A nanobody against collagen type X alpha 1

Target, from the collagen type X alpha 1 chain: MVLMGNLAQLVPQVLLDLLVPGVYYFSYSIHVNGAHALVALYKNDHPVMFTYDEYNKGFVDQMSGSAVLLLDEHDTVYVQIPDDEANGVFAAENVHCSFSGFLIAST

Starting nanobody (VHH): QVQLQESGGGLVQPGGSLRLSCAASGSTSRIVLMGWYRQPPGKQREWVATILRSGKAFYADSVKGRFAISRDNAKNTVYLQMNDLKPEDTAVYYCNALAGSEYSWGQGTQVTVSS

Structure prediction before any mutation:
């Protein structure tokens, strides 16, 4: 999924349907401009991974995170900015953000 | 560079309480978040709780409702209040901090819950 504008929450397409229990791969890529950026990958209501980049004036940075997660049928996975003070996620016409995931193996 | 020192571990009976402290020194102005992890005997290190600079907190399911993480920004210290302790909470507890783009870890403090 490619996101333009401010990031509040990203949910990969796989979470909109019945979730097969199994091992999943997730990856996100974001750009940073205008403020520091703290982004977390969540499983349900708690973060499983944080990524952080310090904003340098005059630069647009990129950061990525990925994880392999064991999920049950009702689990949710999403990417979210946990702290408004570090909300420098940036997107523009030619500067994109993405969040993808897929099942590696069912359990 | 950030240096972390845990304290407050010890021996406690089931149902008891302990309060852990993690004092940070060095480049503390760059700390974005701090957290607690634990390593039970013979097991891998597992996440317990995280607190952001803003005070927002997150907890592992196994400790939610029993543990509370808090932060004293003036002292650069994070606390873990552990209530209703169970034998399963026995572990070495580690503090960590994300500063800039790097994690730092403390040396650990032993918590033993035994009757």
């Amino acid at each position: 999924m490619v996101l333009m504008g401010n990031l509040a929450q990203l949910v990969p397409q796989v979470l909109l349907d019945l979730l097969v229990p199994g091992v999943y791969y997730f990856s996100y890529s974001i750009h940073v401009n205008g403020a520091h950026a703290l982004v977390a990958l969540y499983k349900n209501d708690h973060p499983v991974m944080f990524t952080y980049d310090e904003y340098n004036k005059g630069f647009v940075d990129q950061m990525s995170g990925s994880a392999v997660l064991l999920l049950d049928e009702h689990d949710t996975v999403y990417v979210q900015i946990p702290d408004d003070e570090a909300n420098g996620v940036f997107a523009a016409e030619n500067v994109h953000c993405s969040f993808s995931g897929f099942l590696i193996a069912s359990t | 560079q950030v240096q972390l020192q845990e304290s407050g571990g010890g021996l406690v009976q089931p149902g008891g309480s302990l309060r852990l402290s993690c004092a940070a020194s060095g480049s503390t102005s760059r700390i974005v978040l701090m957290g607690w992890y634990r390593q039970p005997p013979g097991k891998q290190r597992e996440w317990v709780a995280t607190i952001l600079r803003s005070g927002k907190a997150f907890y592992a399911d196994s400790v939610k409702g029993r543990f509370a993480i808090s932060r004293d920004n003036a002292k650069n210290t994070v606390y873990l209040q552990m209530n209703d302790l169970k034998p399963e909470d026995t572990a070495v507890y580690y503090c960590n901090a994300l500063a800039g783009s790097e994690y730092s870890w403390g040396q650990g403090t032993q918590v033993t819950v035994s009757s």

Residues were numbered sequentially along each chain, without an antibody numbering scheme. Every structure and binding outcome here came from computation, and none from experiment.

The site comprised the target's Leu38, Tyr42, His46, Pro47, Phe50 and Tyr52 on strands, and Asp45, Glu54, Pro82 and Asp83 in loops. The nanobody met it mainly through CDR1 and CDR2, with some help from the framework. Each variant was built on the best design so far, the template, and compared with it.

Following L33Q and F58W, the complex was predicted to be less stable. In the template, Leu33 of CDR1 lay against the target's Leu38 and Phe50, and Phe58 of CDR2 against its Tyr42, Pro47 and Phe50. The variant could not be placed reliably. A polar amide on a hydrophobic patch or the larger indole might have been responsible.

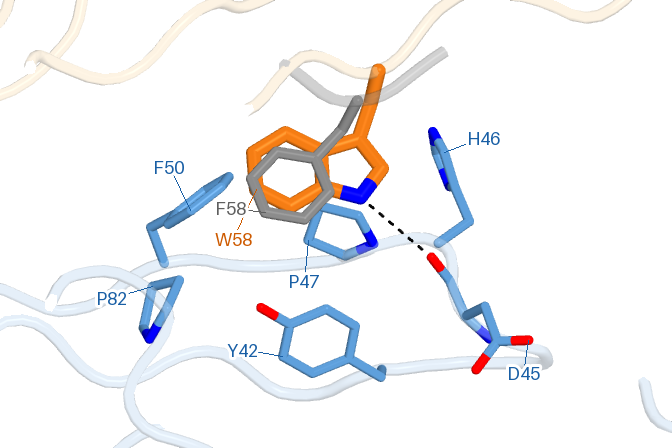
F58W near the target's Tyr42, Pro47 and Phe50, with the old side chain gray, the new one orange and target residues blue. Dashes in these pictures mark polar contacts in a single prediction; the text follows the consensus of the predictions, so the two can differ.

L52A with S101T brought a large predicted loss in complex formation. The binder's Leu52, in CDR2, had spanned the target's Leu38, Phe50, Pro82 and Asp83, whereas Ser101 in CDR3 only grazed the target's Tyr52. No dependable pose emerged, but alanine would plausibly have left much of that surface uncovered.

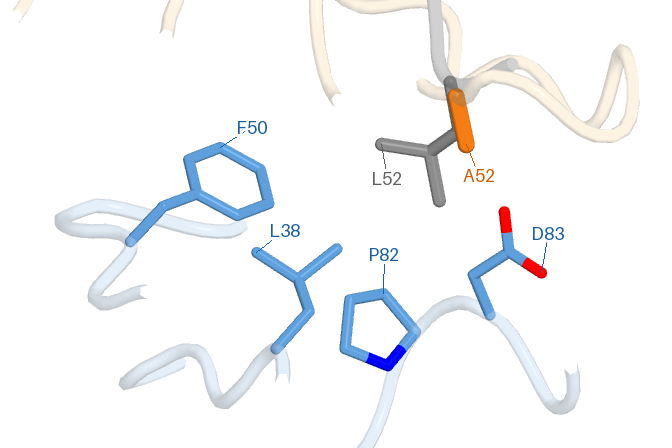
L52A beside the target's Leu38, Phe50, Pro82 and Asp83.

For predicted binding, L52Y with S101D was very harmful, and the binding geometry was unresolved. Tyrosine may have been too bulky for the leucine's space. The aspartate also added negative charge near a site already bordered by acidic residues.

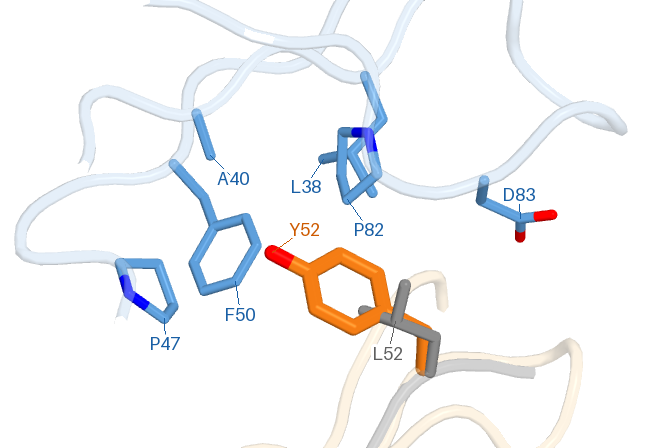
L52Y laid onto the template's pose, near the target's Leu38, Phe50, Pro82 and Asp83.

The variant with L33Q and G100S was predicted to bind much more weakly than the template. Gly100 in CDR3 had only brushed the target's Tyr52 and Glu54. With no trustworthy pose, the cause was uncertain: glutamine again removed hydrophobic packing, and serine may have restricted the loop's backbone.

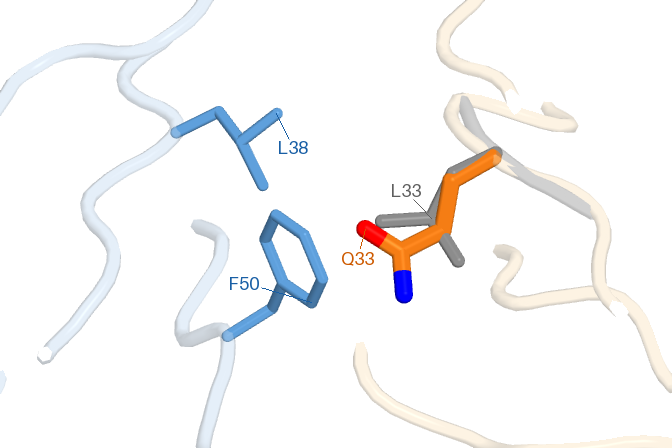
L33Q laid onto the template's pose, beside the target's Leu38 and Phe50.

The variant with Y59L and Y103E was expected to bind far less avidly, and its position on the target was uncertain. The binder's Tyr59 (CDR2) had made only glancing contact with the target's His46, as had its Tyr103 (CDR3) with the target's Phe50. Such light contacts did not explain so large a loss.

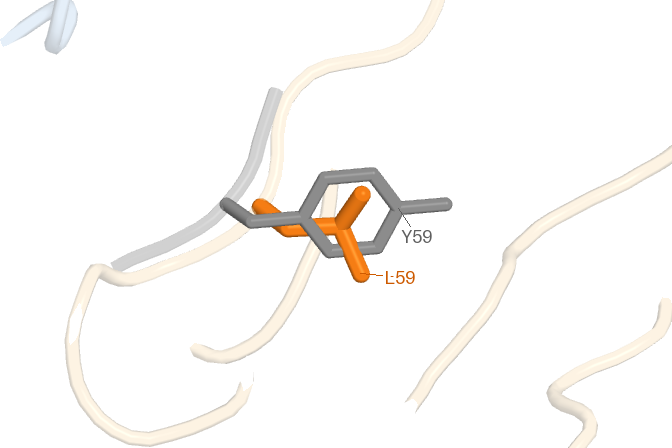
The binder's Y59L, with no target residue close enough to draw.

For L52Y with Y103W, predicted affinity declined steeply, again without a reliable pose. Both mutations enlarged side chains facing the target's Phe50. This second loss with tyrosine at binder position 52 suggested crowding there, although the tryptophan could also have contributed.

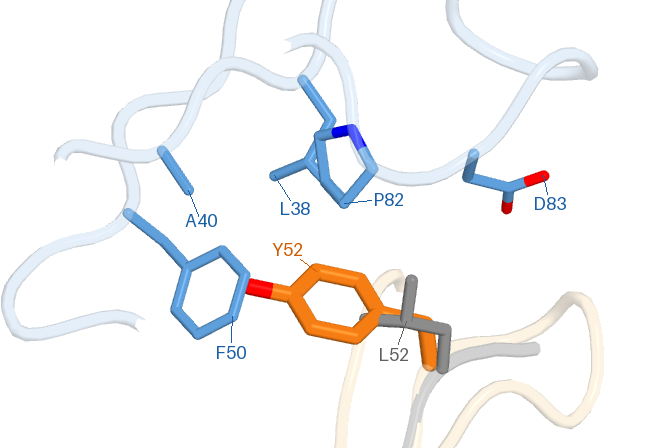
L52Y laid onto the template's pose, near the target's Leu38, Ala40, Phe50 and Pro82.

Following R30S and V32A, the modelled complex was much less stable. In CDR1, Arg30 had formed a salt bridge with the target's Glu54, and Val32 had rested on the target's Tyr52. The variant gave up both a charge and hydrophobic bulk, and no clear pose was available to separate the effects.

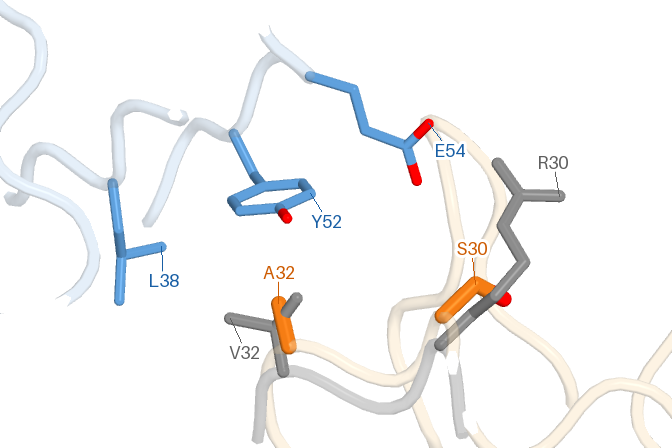
V32A and R30S near the target's Leu38, Tyr52 and Glu54.

L33M with F58Y produced a large loss in predicted complex formation, leaving the docking uncertain. Both mutations were conservative, yet both altered side chains lying on the target's Phe50. Methionine's length and flexibility, or the cost of burying a tyrosine hydroxyl, may have suited this surface poorly.

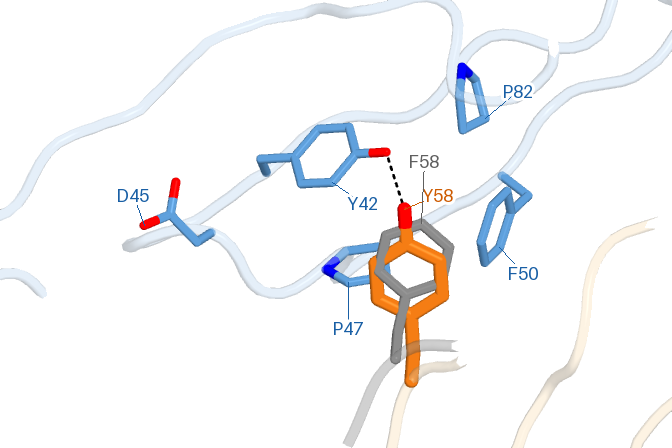
F58Y near the target's Tyr42, Asp45, Pro47 and Phe50.

For predicted binding, L33V with F58W was highly beneficial, and this variant became the template. The binder's Val33 kept the leucine's contacts with the target's Leu38 and Phe50. Its Trp58 stayed on the target's Pro47, but exchanged Tyr42 and Phe50 for His46 and Pro82. Flat aromatic rings commonly pack well against proline and histidine.

The first variant had also carried Trp58 and differed only in having Gln33, so valine was clearly preferred to glutamine in that setting. How the gain over the start divided between valine and tryptophan was not established.

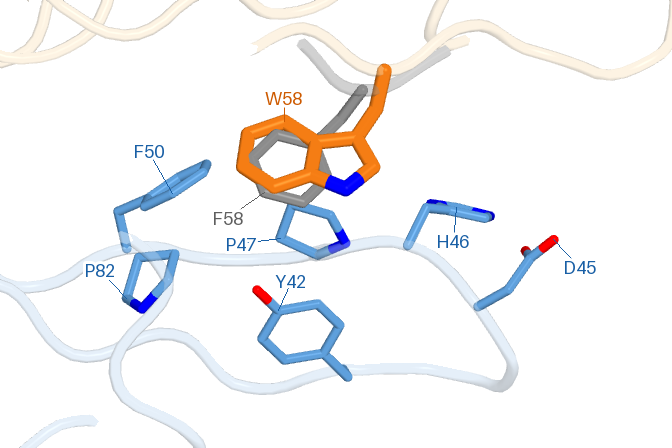
F58W among the target's Tyr42, His46, Pro47, Phe50 and Pro82.

The variant with V32S and L52F was predicted to bind much more weakly than the new template, and could not be docked with confidence. There, the binder's Val32 had covered the target's Leu38 as well as Tyr52, a role unsuited to polar serine. Phenylalanine at binder position 52 lacked tyrosine's hydroxyl, hinting that the ring itself fitted poorly, though neither mutation was tested alone.

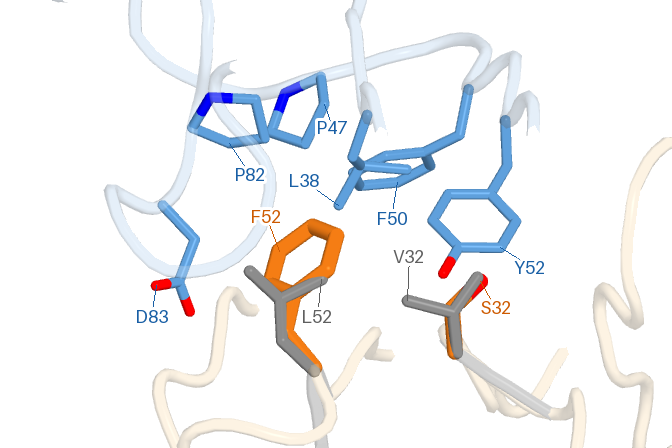
L52F and V32S laid onto the template's pose, near the target's Leu38, Phe50, Tyr52 and Pro82.

The variant with S54K and S101I was expected to bind less avidly. The binder's Ser54, in CDR2, had hydrogen-bonded to the target's Asp83, and lysine instead formed a salt bridge with the target's Glu85. Ile101 remained as peripheral as the serine it replaced. Packing was lost between the binder's Val32, Leu52 and Leu98 and the target's Leu38, Asp83 and Tyr52, respectively, which the new charge pair apparently did not repay.

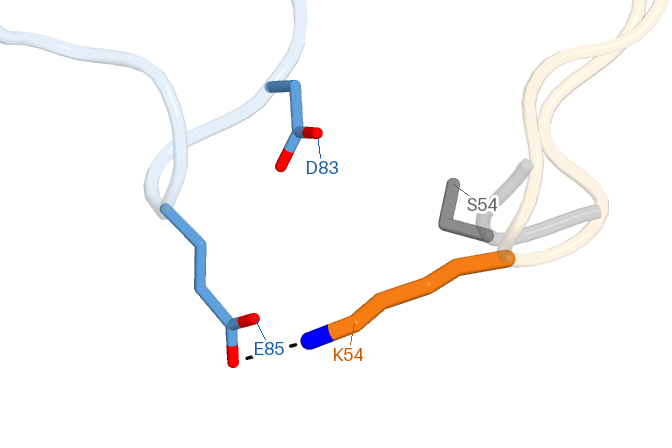
S54K beside the target's Asp83 and Glu85.

For R30E with V32I, predicted affinity stayed about the same, and the template was kept. The binder's Glu30 lost the salt bridge to the target's Glu54 and found no lasting partner. Ile32 preserved packing on the target's Leu38 and Tyr52, while the binder's Val33 slipped off Leu38. Tolerance of a charge reversal suggested that the salt bridge mattered little, unless isoleucine compensated.

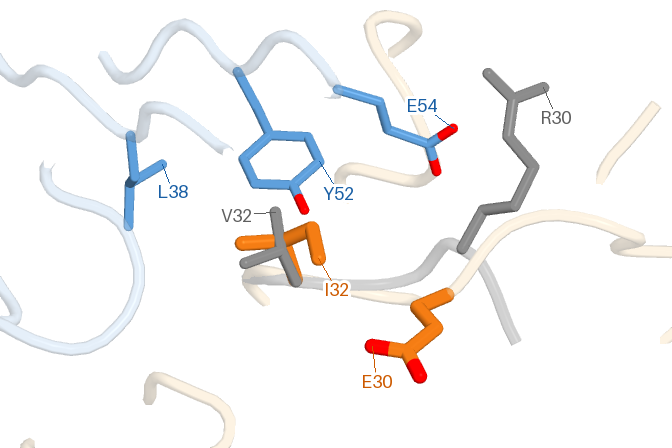
V32I and R30E near the target's Leu38, Tyr52 and Glu54.

Following S54G and W58M, the complex was predicted to be less stable. Glycine removed the hydrogen bond to the target's Asp83. Methionine touched the target's Pro47 and Phe50 but abandoned His46 and Pro82. The framework's Trp47 gained contact with the target's Pro47, while the binder's Val32 left the target's Leu38. Losing either the hydroxyl or the broad indole could have accounted for the decline.

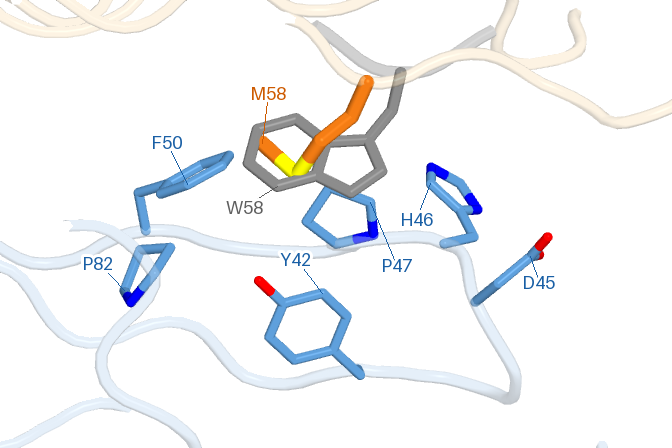
W58M near the target's His46, Pro47, Phe50 and Pro82.

V33L with G100S caused a large predicted loss in complex formation. The restored Leu33 reached the target's Phe50 but no longer its Leu38, and Ser100 gained a hydrogen bond to the target's Glu54. Meanwhile, the binder's Leu52 came off the target's Phe50, and its Leu98 off the target's Tyr52. Leucine may have been too large alongside Trp58, but both variants containing G100S had fared very poorly, so serine was also suspect.

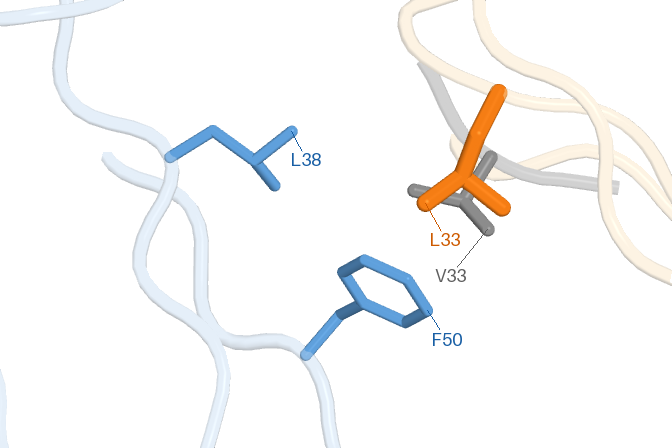
V33L beside the target's Leu38 and Phe50.

For predicted binding, A57I with E102G was beneficial, and the variant became the template. Neither position 57 in CDR2 nor 102 in CDR3 held a steady target contact before or after. Elsewhere, the binder's Arg53 gained a salt bridge with the target's Glu85, while its Arg30 lost the one with Glu54 and its Val32 left the target's Leu38. The effect was presumably indirect, perhaps through loop shape or the removal of negative charge near an acidic site.

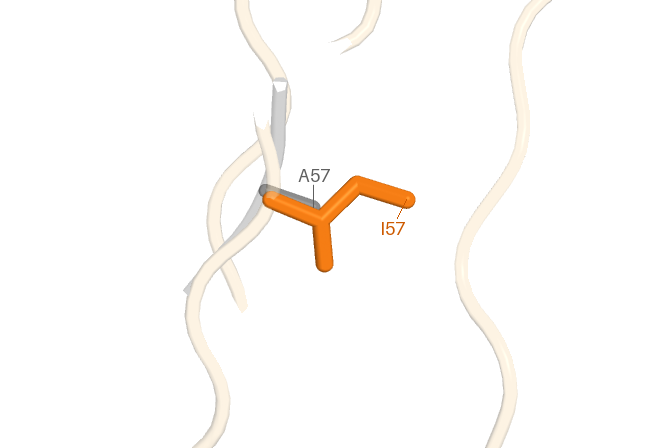
The binder's A57I, with no target residue near enough to show.

The variant with T50M and Y103F was predicted to bind more weakly than this template. The binder's Thr50, in CDR2, had packed against the target's Phe50, and methionine extended that contact to Pro47. Tyr103 now hydrogen-bonded to the backbone of the target's Phe50, whereas phenylalanine merely skimmed that residue. The missing hydroxyl was a plausible cause, although methionine may also have crowded the interface.

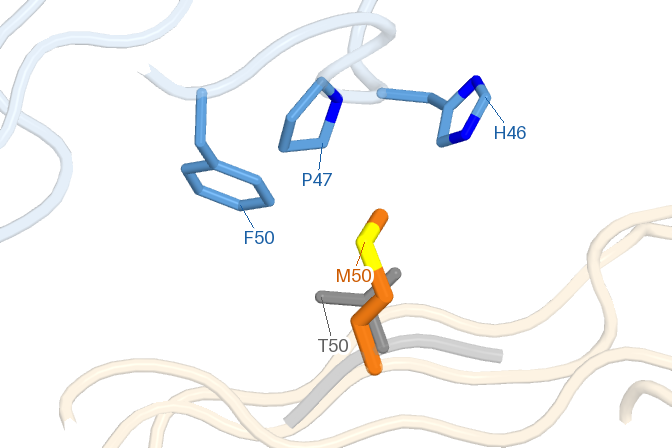
T50M near the target's His46, Pro47 and Phe50.

The variant with R53Q and L98I was expected to bind far less avidly. In CDR2, glutamine gave up the salt bridge to the target's Glu85. In CDR3, Ile98 still packed against the target's Phe50 and Tyr52, but the binder's Tyr103 lost its hydrogen bond to the target backbone, possibly because the branched side chain shifted the loop. The binder's Arg30 regained the target's Glu54 and hydrogen-bonded to its His36, without rescuing the variant.

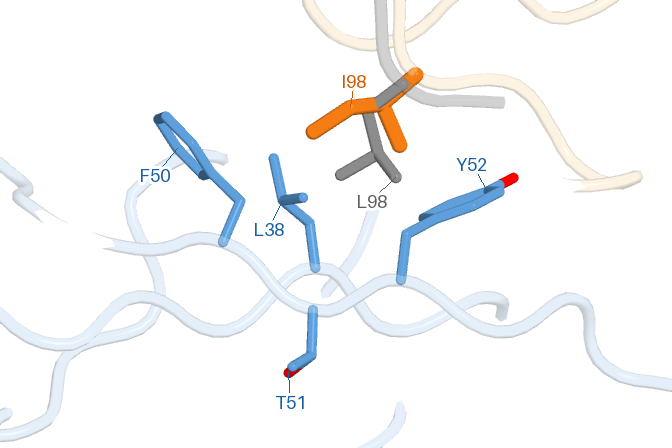
L98I near the target's Leu38, Phe50, Thr51 and Tyr52.

The best design overall carried L33V, A57I, F58W and E102G. It was predicted to bind far better than the starting nanobody, with moderate confidence in the modelled interface.

Final sequence: QVQLQESGGGLVQPGGSLRLSCAASGSTSRIVVMGWYRQPPGKQREWVATILRSGKIWYADSVKGRFAISRDNAKNTVYLQMNDLKPEDTAVYYCNALAGSGYSWGQGTQVTVSS

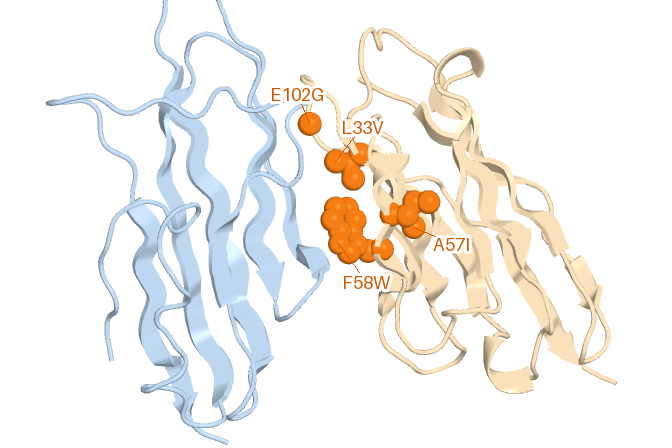
The whole final complex, with the target pale blue, the binder pale orange and side chains that differ from the start as orange spheres.

Overall, the predictions favored close hydrophobic packing around the target's Leu38, Phe50 and Tyr52. On the binder, that meant compact valine at 33, leucine at 52 and 98, threonine at 50, and valine or isoleucine at 32, with tryptophan at 58 covering the target's His46 and Pro47. Among polar contacts, they favored the binder's Arg53 paired with the target's Glu85, Ser54 with Asp83, and Tyr103 with the backbone of Phe50. The binder's Lys56 also held a hydrogen bond to the backbone of the target's Pro82, but was never varied. Ile57 and Gly102 helped as a pair without steady contacts, and the salt bridge to the target's Glu54 appeared dispensable.

Because mutations came in pairs, these preferences were inferences. The predictions argued against alanine or an aromatic ring at binder position 52, glutamine or methionine at 33, alanine or serine at 32, serine at 100, and any new polar contact bought at the expense of the central packing.